User: What chemical problem does this site on the HTH-type transcriptional repressor NemR pose for a binder?

Reply: The site is mostly helical and rich in arginine and lysine, with hydrophobic side chains among them. A binder has to complement the charges while fitting against the nonpolar patches in between. All structures and outcomes here come from a prediction model, so real binding may differ.

User: The target sequence is: MSSELSANSPTDSATPRRKRGRPPKAVSVQLDVKRTIIRTGVEVLTESPFSASSLDYILKRAGVPKGSFYYYFESKEAFGMAVLEQYDSFFARLLQRTLGDETRLPLDRIAAFVDAAASGMAKYQFNRGCAVGNLAHEVAKLPPAFRQKLMQVFDQWEAKLAVCLRDAVAAGQIAHHVDINIQASFFWTGWEGAVLRARLEQTRRPLDLFLQGFIAGLSVSN

The starting minibinder, our first baseline, is: SEEDERIEDRIKELAYRALSANREEAKKIHQELERILDMLEERGKEDLADLAFLAIEFVEERHGSF

Predicted structure:
């Protein structure tokens, strides 16, 4: 199966016959091969334990020869870090489009995030979860650089939500005494649990319930 | 779709142009790729968005951050 694909050849229909002038082969091939390998990595990281998946399994699933893989990545672990970095970028932009959307009241921005994430998971029948949460679960089996990056990612997510929650205080949606940093940290901890349950149940219901509980908890001082 | 093919070709063309770009040209290429990435994510075009992100990294590897 994987032997039918080459790192130096596009895997799409453009190779057999071109509809128009061909983009320069080296750049087009590099981007297409990286896209294929990274997409497979996201599938692996969101579906199953990364540390338990062999490089041979990943390459067979991606349809990419081992020589082509090592042209782009030094190791399975370097590949895993590249996938994490791409997911981090994707998720940061999702947060900006939702938590950063100043056209909504702050608590509605949080609801918009949950809806966008739930809709995204629904496209894959909730068979895919959160790559960050999944890697965090197995971090003891990964090189130390993964722990550092995952902590940085969660810190960035917490900072983004904290801005939104401070805006909610300023808008009178939540009380001034609410500890924003505790709530931001709690949200992302609970979010990972909600994602786990959504995958188990194959529905968005746990994500929606988590949102409801989080918002209700903001009204209650503890 | 034909629009998706045009966007894909545009992303690859921009990445190719970055090979011979000076820093000012590379900055403009980077900015256009960022706009394309934002649009693709808003439209839910995940596969093309992945390509755009990789093209941005390709530009940054050669020219540094902006």
């Amino acid at each position: 199966m994987s032997s039918e694909l080459s790192a130096n050849s596009p895997t799409d229909s453009a190779t057999p016959r071109r509809k128009r002038g061909r983009p320069p082969k080296a750049v087009s091939v590099q981007l297409d091969v990286k896209r294929t390998i990274i997409r497979t990595g996201v599938e692996v990281l969101t579906e199953s334990p990364f540390s338990a998946s062999s490089l041979d399994y990943i390459l067979k699933r991606a349809g990419v020869p081992k020589g082509s893989f090592y042209y782009y990545f030094e190791s399975k672990e370097a590949f895993g870090m590249a996938v994490l970095e791409q997911y981090d970028s994707f998720f940061a932009r999702l947060l900006q489009r939702t938590l950063g959307d100043e056209t909504r009241l702050p608590l509605d921005r949080i609801a918009a995030f949950v809806d966008a994430a739930a809709s995204g998971m629904a496209k894959y029948q909730f068979n895919r979860g959160c790559a960050v949460g999944n890697l965090a679960h197995e971090v003891a089996k990964l090189p130390p650089a993964f722990r550092q990056k995952l902590m940085q990612v969660f810190d960035q997510w917490e900072a983004k939500l904290a801005v939104c929650l401070r805006d909610a205080v300023a808008a009178g949606q939540i009380a001034h005494h609410v500890d924003i940093n505790i709530q931001a940290s709690f949200f992302w901890t609970g979010w990972e649990g909600a994602v786990l349950r959504a995958r188990l149940e194959q529905t968005r219901r746990p994500l929606d319930l988590f949102l409801q509980g989080f918002i209700a908890g903001l009204s209650v001082s503890n | 779709s034909e629009e998706d093919e045009r966007i894909e070709d545009r992303i690859k063309e921009l990445a190719y142009r970055a090979l011979s770009a000076n820093r000012e040209e590379a900055k403009k290429i980077h900015q256009e790729l960022e706009r394309i990435l934002d649009m693709l994510e808003e439209r839910g075009k995940e596969d093309l968005a992945d390509l755009a992100f990789l093209a941005i990294e390709f530009v940054e590897e050669r020219h540094g951050s902006f």

What does Glu61→Tyr do in the binder's third helix?

Reply: It is predicted to impair binding. Glu61 forms a salt bridge with the target's Lys34, which a neutral tyrosine cannot keep. Losing that pair is a plausible cause, but the model finds no reliable placement for this mutant, so the ring's contacts are unknown.

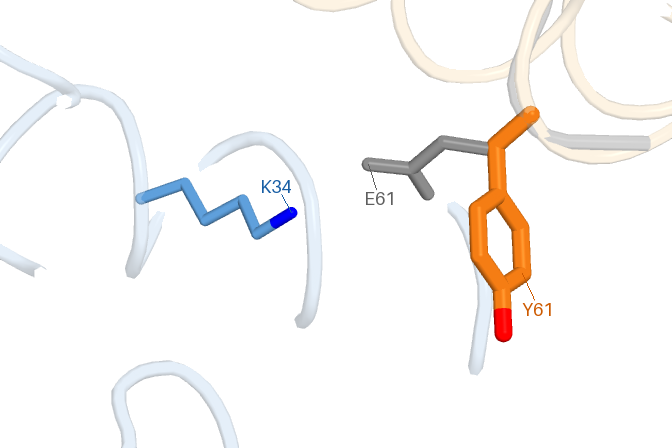
Glu61→Tyr is overlaid on the baseline pose near target Lys34, with the old side chain gray, the new one orange and target residues blue. These views use one predicted model apiece and draw its polar contacts as dashes; the description keeps to bonds found in a majority of the models.

User: What about Leu54→Val, in the same helix?

Reply: Predicted binding is much stronger, and this mutant becomes the baseline. Leucine lies against the target's Lys34 and Arg35, while valine keeps both and adds Leu31. The compact side chain probably lets the helix seat better against Leu31 and the nonpolar stems of the basic residues. Elsewhere, binder Asp38 gains a salt bridge to target Arg97, and target Arg39 pairs with binder Glu46 in place of Asp47.

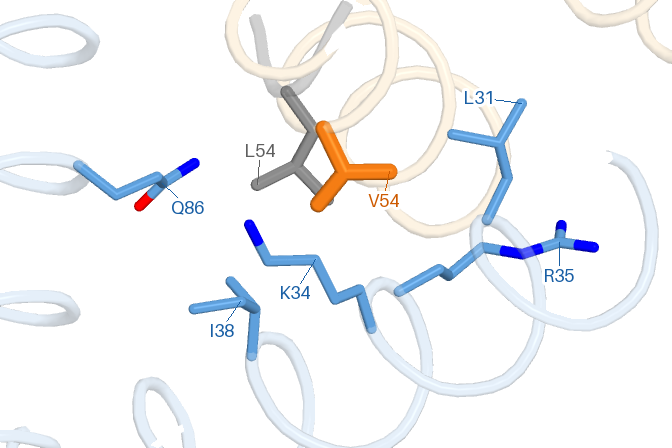
Leu54→Val is shown with target Leu31, Lys34, Arg35, Ile38 and Gln86.

User: With Val54 in place, how does Asp50→Glu fare?

Reply: The mutant is less likely to bind, by the model. Both acids touch the target's Arg35 and Arg39 and form a salt bridge with Arg39, so the extra methylene adds no partner. Binder Asp38 and Glu46 lose their newly gained salt bridges, although Asp47 recovers its own. The longer acid may unsettle the surrounding charge network.

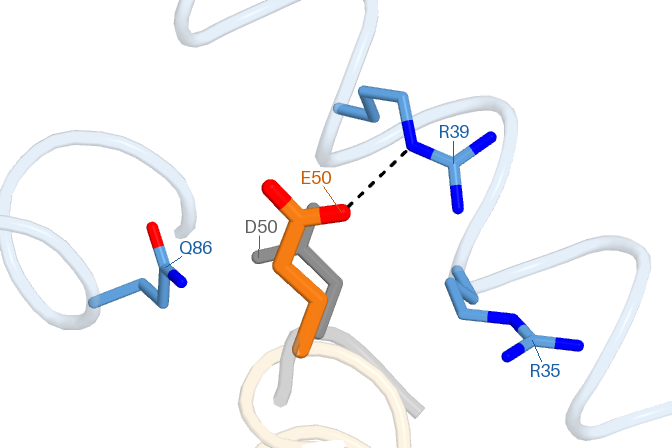
Asp50→Glu is shown with target Arg35, Arg39 and Gln86.

User: And Phe53→Tyr?

Reply: Predicted binding is about the same, so Phe53 stays. Either ring rests against the target's Gln86, and the tyrosine adds a hydrogen bond to that residue's backbone. Such a bond may only repay the cost of taking the hydroxyl away from water.

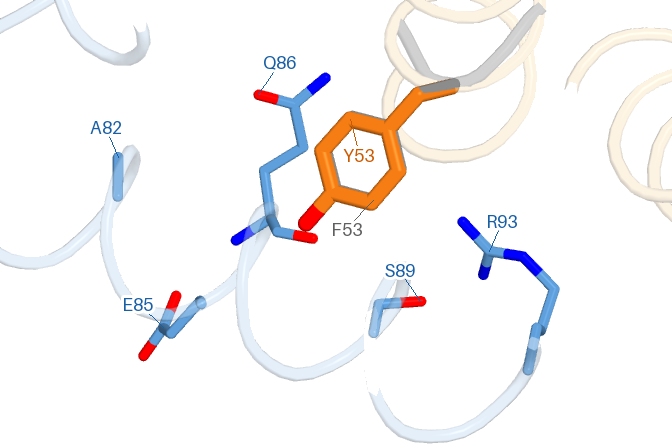
Phe53→Tyr is shown with target Ala82, Glu85, Gln86, Ser89 and Arg93.

User: What happens with Val54→Glu?

Reply: It is predicted to diminish binding sharply. Valine nestles against the target's Leu31, Lys34 and Arg35, whereas the mutant cannot be docked with any confidence. An acid might seem suited to two basic neighbours, but this position probably meets their hydrocarbon portions, where burying a charge is costly.

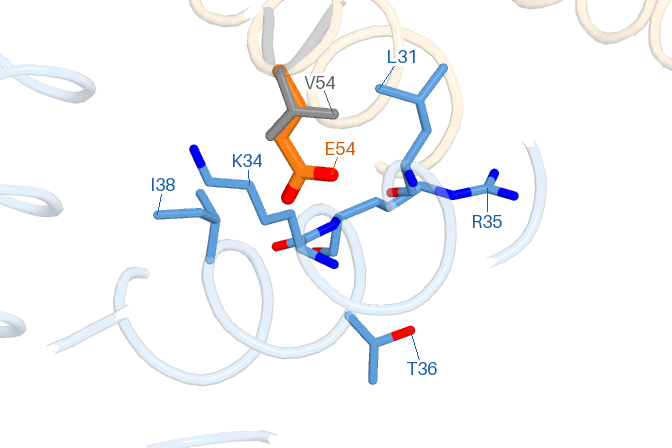
Val54→Glu is overlaid on the baseline pose with target Leu31, Lys34, Arg35, Thr36 and Ile38.

User: In the binder's first helix, what does Lys12→Glu do?

Reply: The mutant is predicted to bind far more weakly. Lys12 touches the target's Pro23 and Ser28, hydrogen-bonds to Ser28 and forms a salt bridge with Asp32. Glutamate keeps the Pro23 and Ser28 contacts but puts a negative charge beside Asp32. That switch from attraction to repulsion seems to outweigh any relief from removing a positive charge near target Arg35.

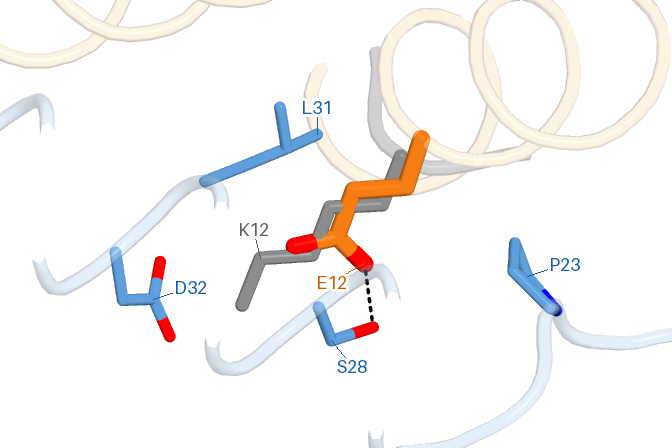
Lys12→Glu is shown with target Pro23, Ser28, Leu31 and Asp32.

User: How about Ala15→Met, one turn along?

Reply: By the model, binding becomes much less likely. Ala15 only grazes the target's Leu31, and the methionine mutant has no trustworthy pose. A light contact need not mean spare room, and the longer side chain may crowd the interface, though no contacts are available to confirm this.

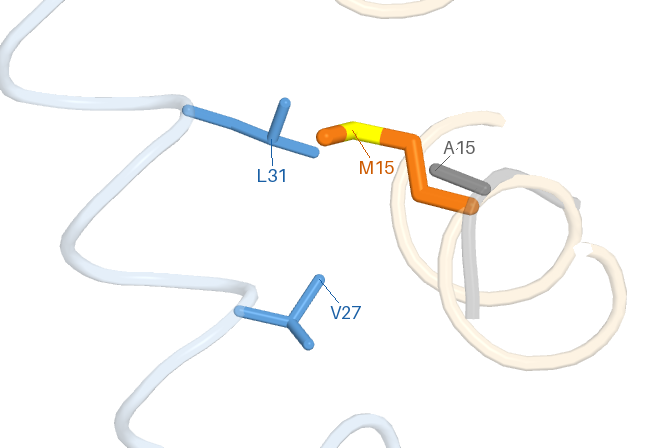
Ala15→Met is overlaid on the baseline pose with target Val27 and Leu31.

User: What comes of Glu8→Asp?

Reply: This substitution is predicted to improve binding, and it joins Val54 in the baseline. Both acids form a salt bridge with the target's Arg35 while sitting near the like-charged Asp32. Elsewhere, target Arg39 returns from binder Glu46 to Asp47, and binder Lys12 loses its hydrogen bond to target Ser28. The shorter side chain may hold its charge in a better spot, but the contacts do not clearly explain the gain.

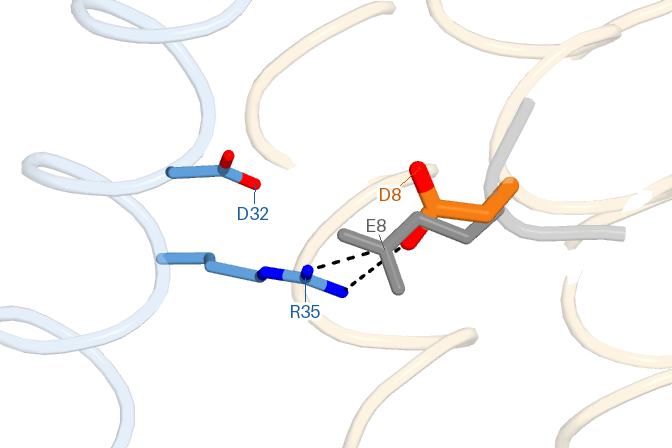
Glu8→Asp is shown with target Asp32 and Arg35.

User: What does Asp50→Glu do on this baseline?

Reply: Predicted binding is much weaker. Here Asp50 touches the target's Arg39 and hydrogen-bonds to Gln86. Glutamate gains an Arg39 salt bridge and contact with Arg35 but gives up the Gln86 bond, while binder Lys12 loses contact with target Pro23. Aspartate's shorter reach may suit this spot, and a new salt bridge evidently does not guarantee a better prediction.

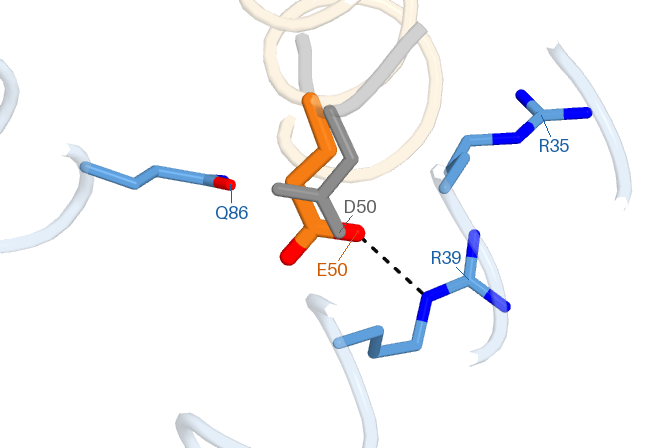
Asp50→Glu is shown with target Arg35, Arg39 and Gln86.

User: And Phe53→His?

Reply: It is predicted to diminish binding. Histidine keeps the contact with the target's Gln86 and adds a hydrogen bond to it. Binder Asp50 gains a salt bridge to target Arg39, while binder Glu41 loses one to Arg93. Since tyrosine is tolerated, a large six-membered ring probably matters more here than a hydrogen bond.

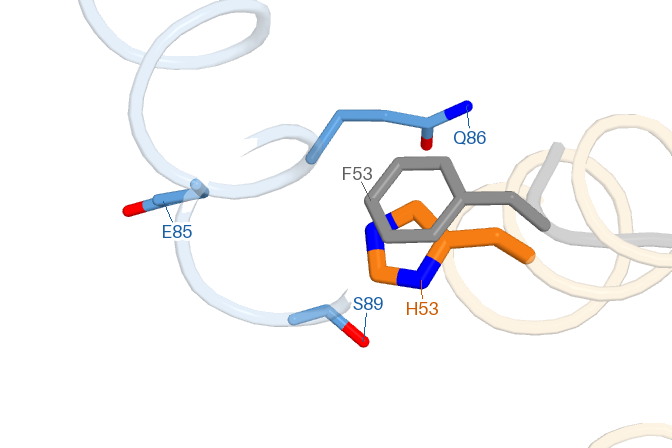
Phe53→His is shown with target Glu85, Gln86 and Ser89.

User: In the binder's second helix, what is the effect of Glu41→Ser?

Reply: The mutant is predicted to bind more tightly and becomes the baseline, alongside Asp8 and Val54. Glu41 presses against the target's Phe90 and Arg93 and forms salt bridges with Arg93 and Arg97, whereas serine hardly reaches any of them. The binder shifts, and its Glu34 picks up a salt bridge to Arg93. Removing a long, charged side chain beside Phe90 may permit a better overall fit.

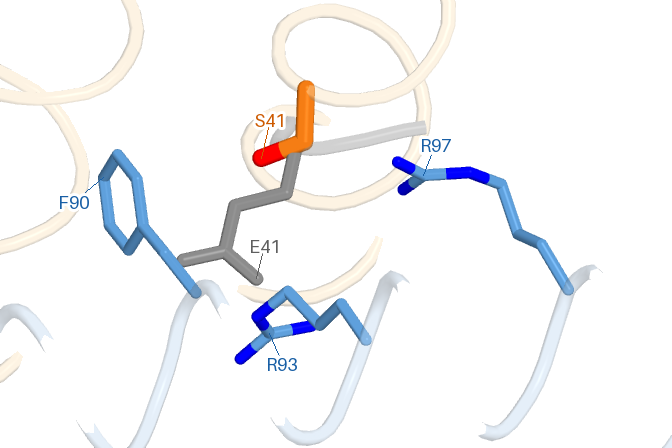
Glu41→Ser is shown with target Phe90, Arg93 and Arg97.

User: How does Val54→Glu behave in the shifted pose?

Reply: It is predicted to impair binding severely. Glutamate keeps contact with the target's Arg35 but loses Leu31 and Lys34, and it forms no salt bridge. The binder moves again, breaking the links from its Asp8 to target Arg35 and from its Glu34 to target Arg93. This supports reading position 54 as a nonpolar seat.

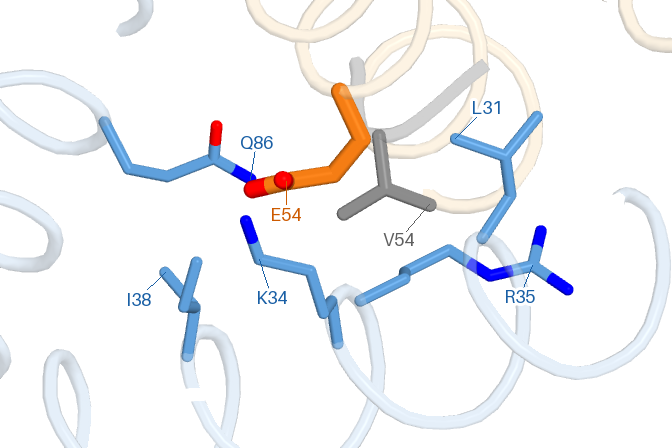
Val54→Glu is shown with target Leu31, Lys34, Arg35, Ile38 and Gln86.

User: What about Glu42→Trp?

Reply: The model rates this mutant less likely to bind. Both side chains lie against the target's Arg97, so the indole finds no new partner, and a negative charge near that arginine is lost, which may explain the decline. Farther away, target Val27 trades its contact with binder Phe58 for one with Tyr16.

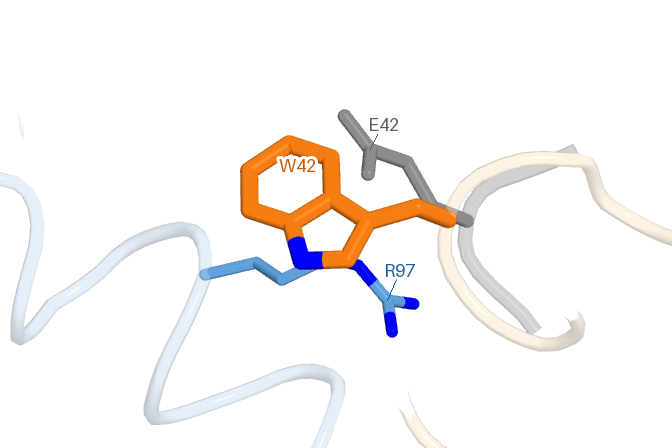
Glu42→Trp is shown with target Arg97.

User: What does Asp50→Glu do now that Ser41 is present?

Reply: Predicted binding is essentially unchanged, and Asp50 is kept. Glutamate retains the salt bridge to the target's Arg39 and trades the Gln86 hydrogen bond for contact with Arg35, Arg39 and Phe90. Binder Asp8 loses its salt bridge to Arg35. Gains and losses may cancel in this pose, so the cost of a substitution depends on the rest of the design.

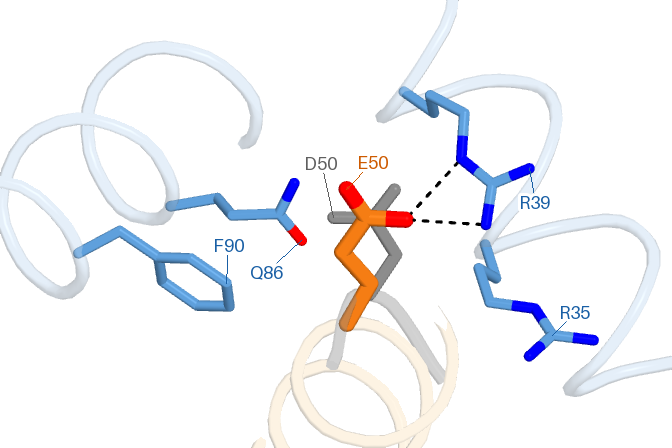
Asp50→Glu is shown with target Arg35, Arg39, Gln86 and Phe90.

User: And Glu13→Gln, in the first helix?

Reply: It makes no appreciable difference to predicted binding, so the baseline stands. Glu13 only brushes Gly21 and Pro23 in a target loop, and glutamine does the same while also skimming Arg22. The charge at this peripheral position seems to matter little.

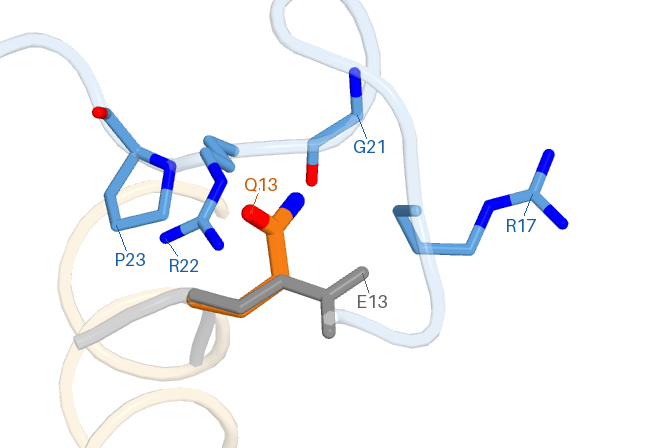
Glu13→Gln is shown with target Arg17, Gly21, Arg22 and Pro23.

User: What does Val54→Ile do?

Reply: Predicted binding is weaker. Isoleucine keeps the target's Lys34 and Arg35 and reaches Ile38, but it loses Leu31. The pose shifts, and binder Glu46 loses its salt bridge to target Lys123. Leucine also misses Leu31, which suggests that even one extra carbon spoils the fit.

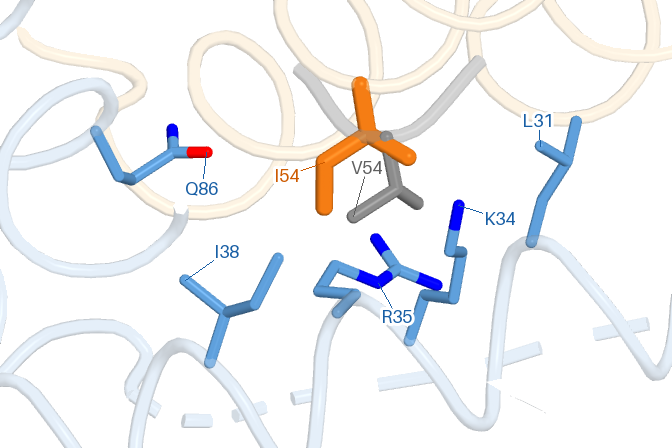
Val54→Ile is shown with target Leu31, Lys34, Arg35, Ile38 and Gln86.

User: Which design is best overall?

Reply: The Glu8→Asp/Glu41→Ser/Leu54→Val mutant is, with a confidently modelled interface and much stronger predicted binding than the starting design.

Its sequence is: SEEDERIDDRIKELAYRALSANREEAKKIHQELERILDMLSERGKEDLADLAFVAIEFVEERHGSF

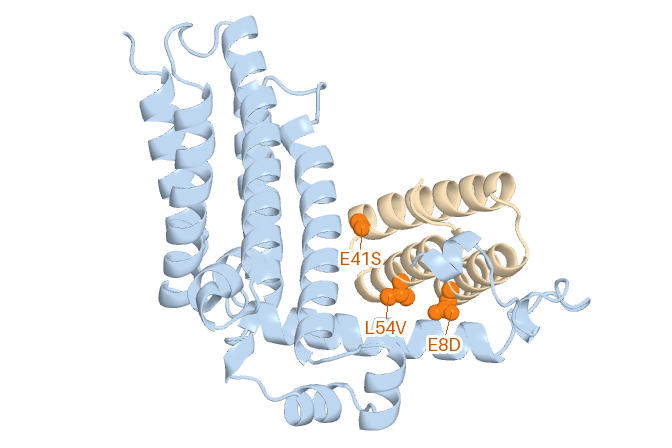
The whole final complex is shown with the target pale blue, the binder pale orange and the side chains that differ from the start as orange spheres.

User: So what does this target want from a binder?

Reply: The predictions favor a snug nonpolar centre surrounded by well-placed charges. At binder position 54 they prefer valine, against target Leu31, Lys34 and Arg35, and at 53 phenylalanine or tyrosine, beside target Gln86. Binder Leu37, Leu51 and Phe58 add nonpolar contact, though no substitution tests them.

Among the charges, they favor binder Asp8 facing target Arg35, Lys12 facing Asp32 and Glu61 facing Lys34. Aspartate at 50, near target Arg39 and Gln86, is never bettered by glutamate, and Glu42 is preferred to tryptophan beside target Arg97. Position 41 does better with a small serine, even at the cost of salt bridges.

They disfavor an acid at binder position 12 or 54, a larger side chain at 15 or 54, and histidine at 53. At this site, an added hydrogen bond or salt bridge appears to count for less than side chains sized to let the helices settle against the target.